Engineer: What are the two sequences?

Analyst: The target is a DUF2190 family protein from a Nitrososphaerales archaeon, and the sequence may be only one domain of it. The binder is a minibinder of 94 residues.

Target: MKLQLVDKWPGGSGIIHDFGGSAIASIFKAASRISKNLFVKLVADGPPPQVQQATSVDYGVIGVALSDAEEGSMVPVAIAGIVKVEAGGTIAAGEAVCSDDSGRAVALPDQEVNEGGTRTYTIYYAKRAGIALQSAVEGDQILILLR
Starting binder: NNYDNLDLSEEEKEIVEEAFIDAIKEIGKEKGLSEEEIEKKVEEQRKSLRNIINDADSYREEVVLGLLVVQEILGVSEEEAREKFQEKLKELQQ

Predicted starting complex, target first:
């Protein structure tokens, strides 16, 4: 079958994924090797801004790579909406996720914060990359809401 | 028709890649870039376009992401990039 002309294509940076969700994507430059479906972080300004795969210490996850990229190549990154990401461990649907050391999604842990008292609660807003829309085990690709 | 699940053959992927390359060349010419400047942009983007086309989950994703590259490197609107890509895609399949 011949490839069809795309005369009713949605404009702009919207992306339609498997269950009808959408993501907004922008083009970045890979500052190092990046694999598809992993979290990325901003590492330099542009044009275009540069990204690397995120690690577990990163507070600045900006999105998920939508293709593999070599250092110096352009890489499309989903920055908002619903996107597929590789799971680095067990995740329950509805859990907040963050990056592991390889840029995979893992459940964002609760962390106790002591403020001179006996116990506290912590919210890791800076490390949260999204909310899992599906349950997962290590190696699964799952949909997350980027937030 | 549903573009989300289209699995392209290697030949079809080459057609899509070449349609993007031809669109870049034509838009570059229209913007007054020299042939040398156009060829540099093409060479710089060929790997990125190949990765996008090979890695996309659907034909729609390939086209949307490839059009983002064209928009970024040439500074044109989505409409201009899309129209040129559609024109070149049609030409390559005649």
């Amino acid at each position: 079958m011949k490839l069809q002309l795309v005369d009713k294509w949605p404009g702009g940076s919207g992306i339609i994924h498997d269950f009808g969700g959408s993501a907004i994507a922008s083009i970045f430059k890979a500052a190092s090797r990046i694999s598809k479906n992993l979290f990325v972080k901003l590492v330099a300004d542009g044009p275009p801004p540069q990204v690397q795969q995120a690690t577990s210490v990163d507070y600045g996850v900006i999105g998920v790579a939508l293709s593999d990229a070599e250092e110096g190549s352009m890489v499309p990154v989903a920055i908002a909406g619903i996107v597929k990401v590789e799971a680095g461990g067990t995740i329950a649907a509805g859990e907040a996720v963050c990056s592991d050391d390889s840029g995979r999604a893992v459940a964002l842990p609760d962390q106790e914060v002591n403020e001179g008292g006996t116990r506290t609660y912590t919210i890791y807003y800076a490390k949260r990359a999204g909310i899992a829309l599906q349950s997962a085990v290590e190696g699964d690709q799952i949909l997350i809401l980027l937030r | 028709n549903n573009y989300d699940n289209l699995d392209l053959s290697e030949e079809e992927k080459e057609i899509v890649e070449e349609a993007f390359i031809d669109a870049i060349k034509e838009i570059g010419k229209e913007k007054g870039l020299s042939e040398e400047e156009i060829e540099k942009k093409v060479e710089e983007q060929r790997k990125s376009l190949r990765n996008i086309i090979n890695d996309a989950d659907s034909y729609r994703e390939e086209v949307v992401l490839g059009l983002l590259v064209v928009q970024e490197i040439l500074g044109v609107s989505e409409e201009e990039a899309r129209e040129k890509f559609q024109e070149k895609l049609k030409e390559l399949q005649q």

Engineer: Where does the binder sit, and what is the evidence?

Analyst: It covers the target's first loop, M1 to F19, along with strand residues A25 to I27 and S73 to P76, the loop from L66 to E70, and the lysines K36 and K84. Much of that surface is greasy: L3, L5, W9, I16, I27, L66, M74 and P76. Charge sits at D18, K36, D68 and K84. Helices 2, 3 and 4 of the binder supply most of the contacts. Nothing here has been tested in a lab; the structures and the effects on binding are all computed. Each mutant is built on the baseline, the best design so far.

Engineer: Start with S58T, in the loop before helix 3, plus I73V, in helix 3.

Analyst: Neither S58 nor I73 of the binder has a steady contact with the target. The mutant ranks better, so both substitutions join the baseline. V73 now rests against the target's M74, as do the binder's Q45 and E72, while T58 still touches nothing. The added contact around M74 may help, but the two changes came together and can't be credited separately.

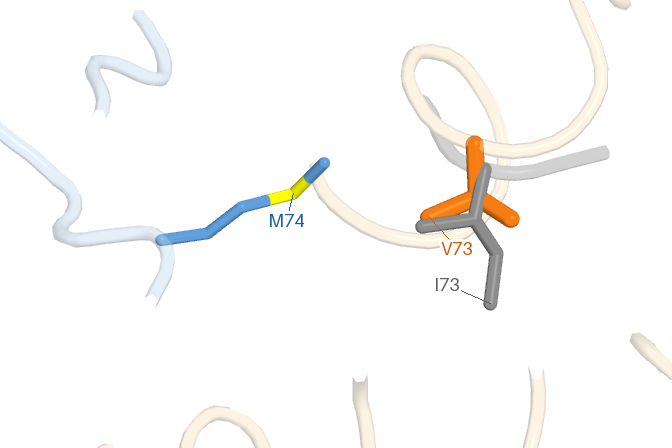
Close-up of I73V, with the old side chain in gray, the new one in orange and the target's M74 in blue. Throughout, dashed lines are the polar contacts of just the one model drawn; the text follows the consensus of the predictions, so the two can differ.

Engineer: What about D7V, in the binder's first loop?

Analyst: D7 has no steady contact with the target. With valine there, the mutant ranks worse, and the baseline stays. V7 doesn't reach the target either, and the binder's nearby D4 even gains a hydrogen bond to the target's W9. The contacts don't explain the drop.

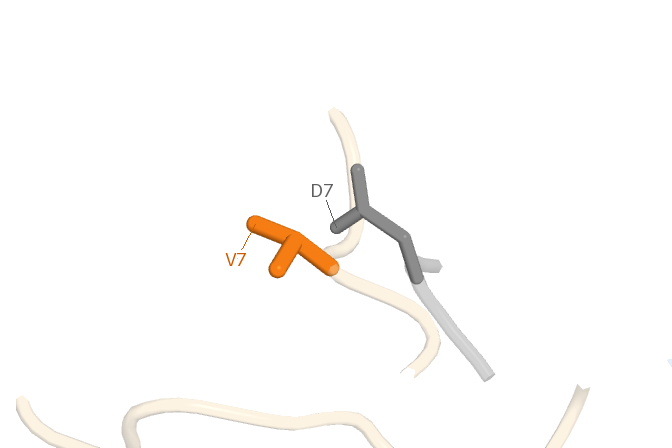
Close-up of D7V; no target residue is close enough to be drawn.

Engineer: Now D4Y in the same loop, together with L68D in helix 3.

Analyst: D4 has no steady contact, while the binder's L68 lies against the target's A25 and I27. Predicted binding is far weaker, so neither substitution is kept. Y4 finds the target's W9, and D68 hydrogen-bonds to the target's S13 while still touching I27. The likely problem is a charged side chain placed where a greasy one had been, though D4Y may share the blame.

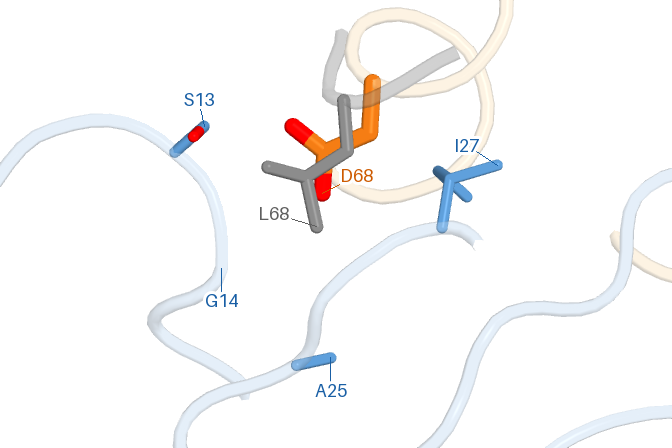
Close-up of L68D, with the target's S13, G14, A25 and I27.

Engineer: Next is a triple mutant: I15V in helix 1, L65R in helix 3 and R82Y in helix 4.

Analyst: Only L65 has steady contacts in the baseline, with the target's I16, L66 and P76. The mutant comes out far behind in the prediction and is dropped. The model settles on no binding arrangement, so there are no new contacts to read. Arginine is bulky and charged, a poor match for those greasy neighbors, but the other two changes can't be cleared.

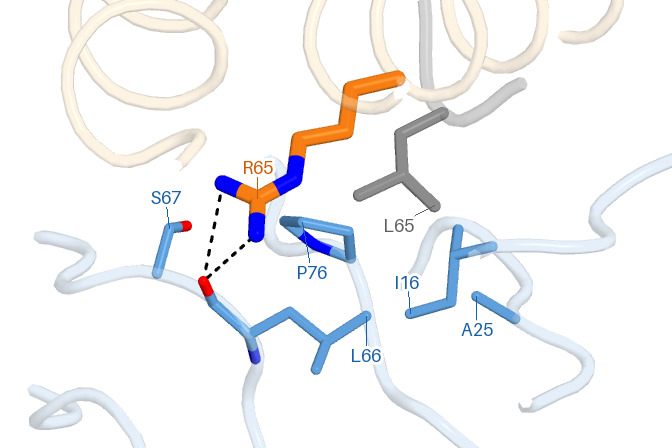
Close-up of L65R, with the target's I16, A25, L66, S67 and P76.

Engineer: Then D57N alone, in the loop before helix 3.

Analyst: D57 forms salt bridges with the target's K36 and K84 and rests on F19, although it also sits near the like charge of D18. The substitution is predicted to impair binding, and the baseline is unchanged. N57 gains a hydrogen bond to D18 and still touches F19, but a neutral side chain can't form salt bridges. Losing them probably costs more than easing the repulsion gains.

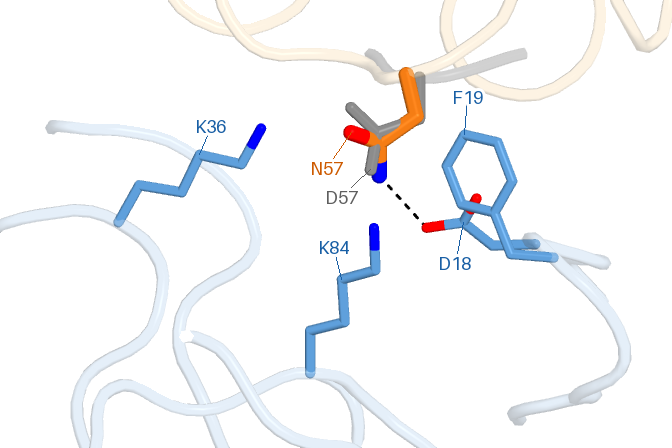
Close-up of D57N, with the target's D18, F19, K36 and K84.

Engineer: Consider three substitutions in helix 3: E61S, L65M and Q71E.

Analyst: In the baseline, E61 lies against the target's I16, with its charge close to that of D18. L65 covers I16, L66 and P76, and Q71 has no steady contact. This mutant comes out ahead in the prediction, and all three substitutions are carried forward. S61 hydrogen-bonds to D18, as does the binder's T58, and E71 hydrogen-bonds to the target's S13. M65 keeps L66 and P76. Removing the like charge beside D18 is a plausible gain, but the three aren't separated.

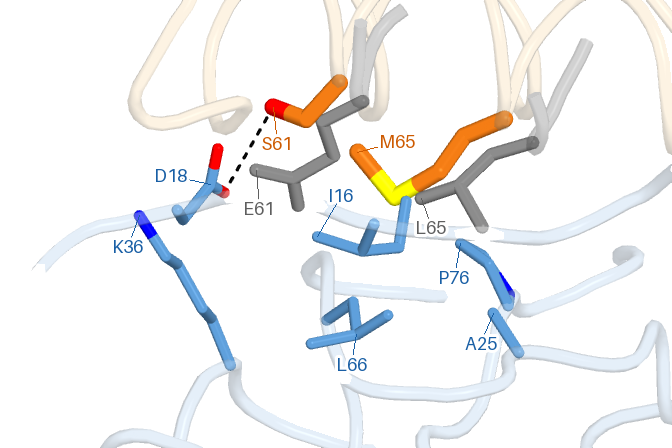
Close-up of L65M and E61S, with the target's I16, D18, A25, K36, L66 and P76.

Engineer: How about E11D in helix 1 with R60V and L68M in helix 3?

Analyst: E11 touches nothing steadily. R60 lies against the target's W9, P10 and H17, and L68 against G14, A25 and I27. The mutant is less likely to bind, by the model, and the baseline stands. D11 is still idle. V60 keeps only W9, whereas M68 holds all of leucine's contacts and adds S26. Valine's shorter reach at position 60 may matter, but the trio can't be untangled.

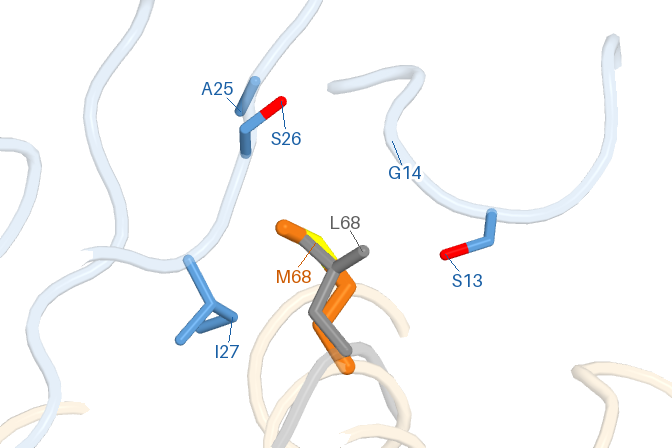
Close-up of L68M, with the target's S13, G14, A25, S26 and I27.

Engineer: And Y3V in the first loop, with Y59D and L67Y in helix 3?

Analyst: Y3's side chain hydrogen-bonds to the backbone of the target's Q4 and V6 and rests on both residues. Y59 lies against L3, and L67 has no steady contact. The mutant ranks far worse and is set aside. No reliable pose emerges, so the new contacts are unknown. Valine can't make tyrosine's side-chain hydrogen bonds, and aspartate puts a charge beside greasy L3; either could contribute.

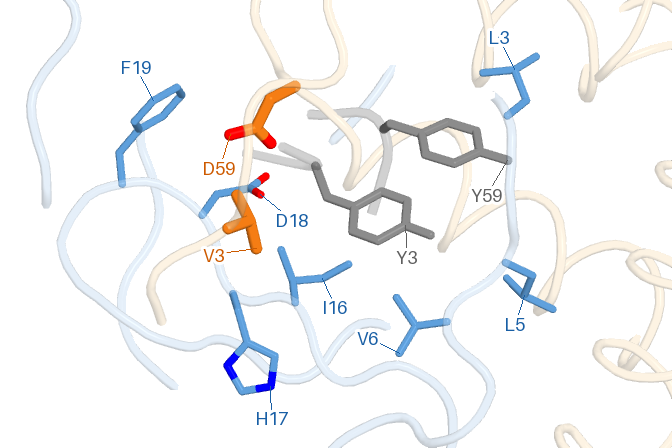
Close-up of Y3V and Y59D, laid onto the earlier design's pose, with the target's L3, L5, V6, I16, H17, D18 and F19.

Engineer: Does D7V behave differently on the current baseline?

Analyst: D7 still has no steady contact there. The mutant again ranks worse, and D7 stays. This time V7 grazes the target's F19, and the binder's L8 gains contact with L3. Those greasy touches evidently don't pay in the prediction, and the contacts don't say why.

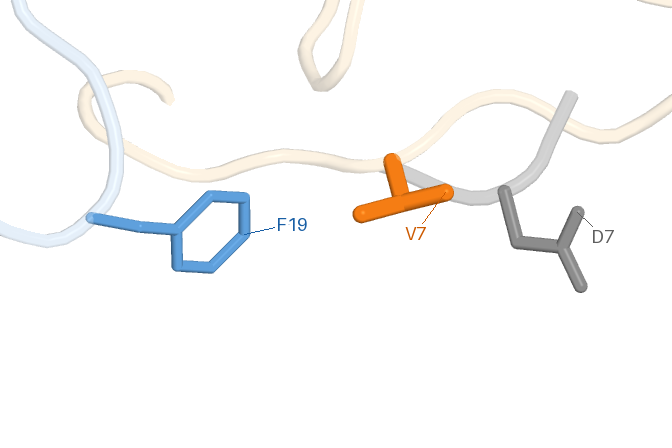
Close-up of D7V, with the target's F19.

Engineer: What about K84M, in the binder's helix 4?

Analyst: The binder's K84, not to be confused with the target's K84, has no steady contact. Predicted binding is about the same, so the substitution isn't adopted. M84 doesn't touch the target either, which fits the flat result.

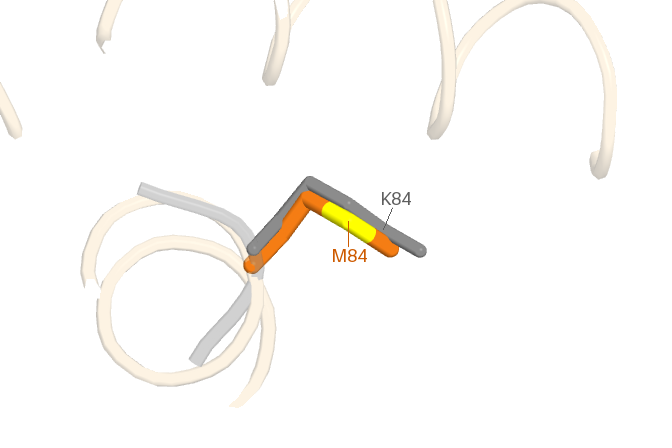
Close-up of K84M in the binder; no target residue is close enough to be drawn.

Engineer: Try D7V once more, now paired with E79Q in helix 4.

Analyst: Neither D7 nor E79 touches the target steadily. The pair is predicted to impair binding, and the baseline holds. V7 again only skims the target's F19, and Q79 makes no contact. The binder's L8 reaches L3 and Y59 reaches Q4, yet the ranking still falls. That matches D7V alone, so E79Q offers no visible rescue.

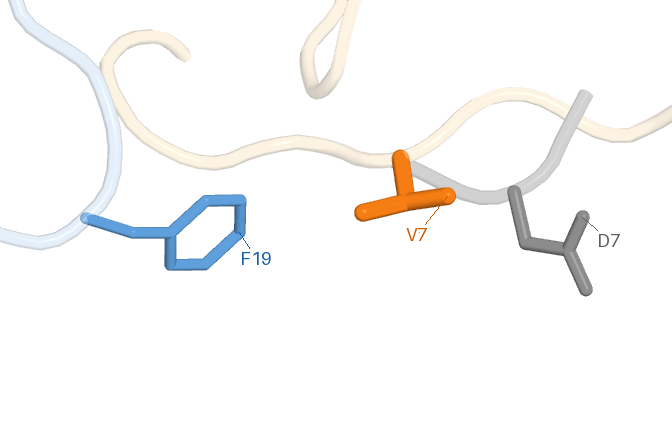
Close-up of D7V, with the target's F19.

Engineer: Y59F, by itself, in helix 3?

Analyst: Y59 lies against the target's L3. The mutant is more likely to bind, by the model, and F59 enters the baseline. The new ring makes only light contact with L3, Q4 and L5. Phenylalanine keeps the aromatic ring but drops the polar hydroxyl, which may suit greasy L3 and L5 better.

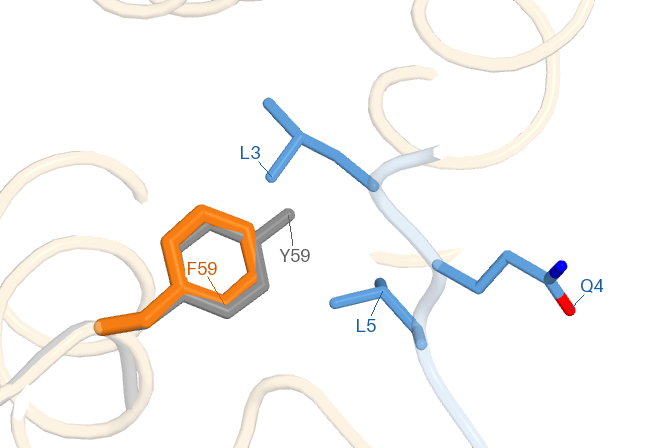
Close-up of Y59F, with the target's L3, Q4 and L5.

Engineer: Now F59Y, putting the tyrosine back, with E17I in helix 1.

Analyst: F59 skims L3, Q4 and L5 of the target, and E17 has no steady contact. Predicted binding is far weaker, and F59 remains. Y59 now lies against the target's V6, while I17 touches nothing. Elsewhere the binder's Q45 loses M74 and R82 loses W9. Restoring the polar hydroxyl may hurt, as the gain from Y59F suggests, but the size of this drop can't be pinned on either change.

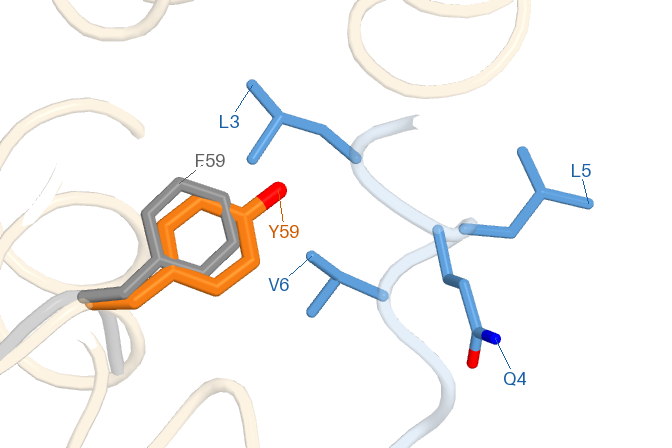
Close-up of F59Y, with the target's L3, Q4, L5 and V6.

Engineer: Next, M65S in helix 3 with K84M in helix 4.

Analyst: M65 covers the target's L66 and P76; the binder's K84 touches nothing steadily. The mutant ranks far worse, and the baseline is kept. The model finds no dependable pose. K84M alone made little difference on an earlier baseline, so suspicion falls on M65S: serine is small and polar, and probably can't replace methionine's greasy bulk.

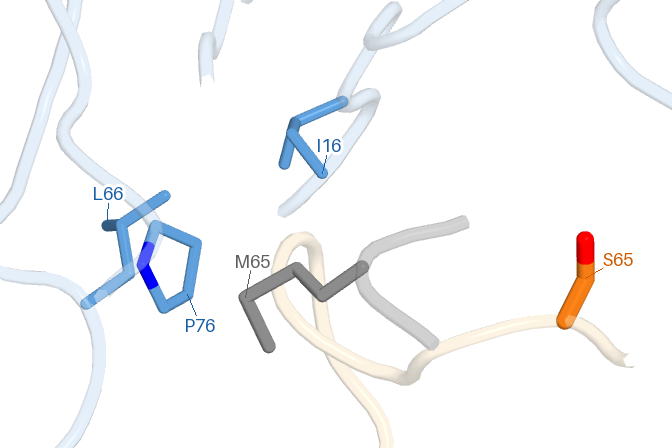
Close-up of M65S, laid onto the earlier design's pose, with the target's I16, L66 and P76.

Engineer: And M65S with F59Y and K41L, the last of these in helix 2?

Analyst: M65 and F59 have the contacts just described, and K41 has none. This mutant also falls far behind in the prediction, and nothing is carried forward. The whole pose shifts. S65 keeps P76 but loses L66, L41 stays idle, and Y59 lies against the target's K8 and W9, its side chain hydrogen-bonding to the backbone of L5. The binder's N51 loses D68 and E70. Serine's small size may again be part of the cause, but three changes are mixed here.

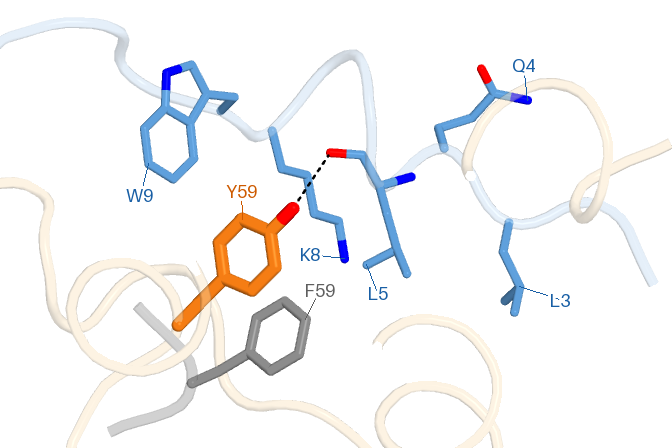
Close-up of F59Y, with the target's L3, Q4, L5, K8 and W9.

Engineer: What does E43K do, in helix 2?

Analyst: E43 has no steady contact with the target. The reversed charge ranks worse, so E43 stays. K43 makes no contact either, and the only gain is the binder's D57 touching D18. The contacts leave the result unexplained.

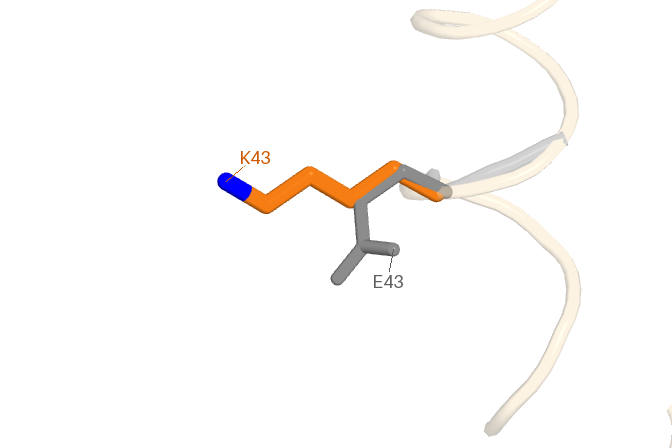
Close-up of E43K, with the old binder laid onto the new pose; no target residue is close enough to be drawn.

Engineer: And D7V combined with M65S?

Analyst: D7 has no steady contact, and M65 covers the target's L66 and P76. Predicted binding is far weaker, and the baseline is unchanged. V7 lies against F19, but S65 keeps only P76, and the binder's V64 loses W9. D7V alone ranked worse, though not by so much, so the loss of greasy bulk at position 65 probably adds to the damage.

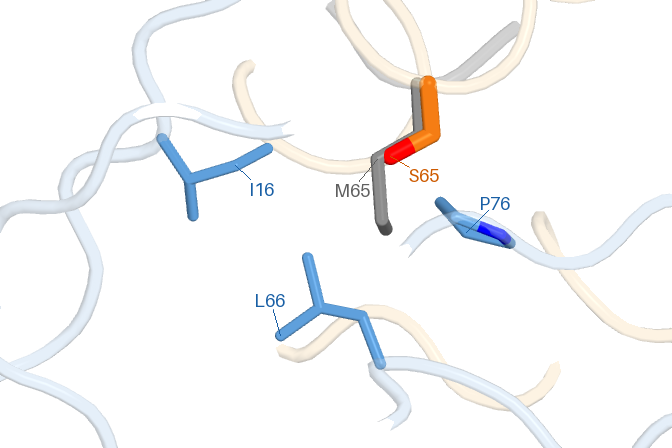
Close-up of M65S, with the target's I16, L66 and P76.

Engineer: Which design stands at the end?

Analyst: The one carrying S58T, Y59F, E61S, L65M, Q71E and I73V. It ranks far better than the start, with a confident predicted interface, though whether it really binds is unknown.

Final design: NNYDNLDLSEEEKEIVEEAFIDAIKEIGKEKGLSEEEIEKKVEEQRKSLRNIINDADTFRSEVVMGLLVVEEVLGVSEEEAREKFQEKLKELQQ

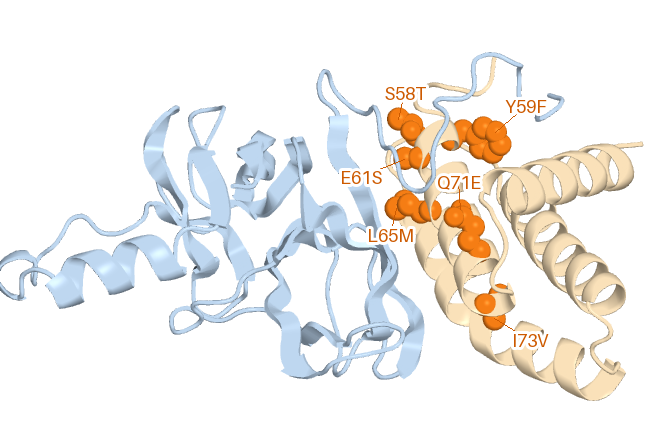
The whole final complex, with the target in pale blue, the binder in pale orange and the side chains that differ from the start as orange spheres.

Engineer: So what does this target want from a binder?

Analyst: The predictions favor a greasy core on helix 3. Position 65 wants a sizeable greasy side chain, leucine or methionine, against L66 and P76. Every mutant with serine there ranks far worse, as does the one with arginine, though always with other changes alongside. Position 68 looks best left as leucine facing A25 and I27; aspartate and methionine both came in losing groups. Position 59 favors phenylalanine over tyrosine near L3 and L5, and a charge there is a risk.

Around that core, charge has to match. An acid at position 57 pairs with the target's K36 and K84, and the neutral swap alone ranks worse. Near D18, small hydroxyl side chains at 58 and 61 look preferable to another acid, while E71 can reach S13. Those gains came in groups, so their shares are uncertain.

Other contacts worth keeping are S48 with the backbone of M74, N51 with D68 and E70, Y3 with the backbone of V6, and R60 with W9, P10 and H17. S48 and N51 were never varied; Y3 and R60 changed only within losing groups.

Finally, avoid treating residues without contacts as free to change. D7V and E43K each rank worse alone, while K84M barely matters. Extra greasy contact isn't enough either: V7 touches F19 and still loses.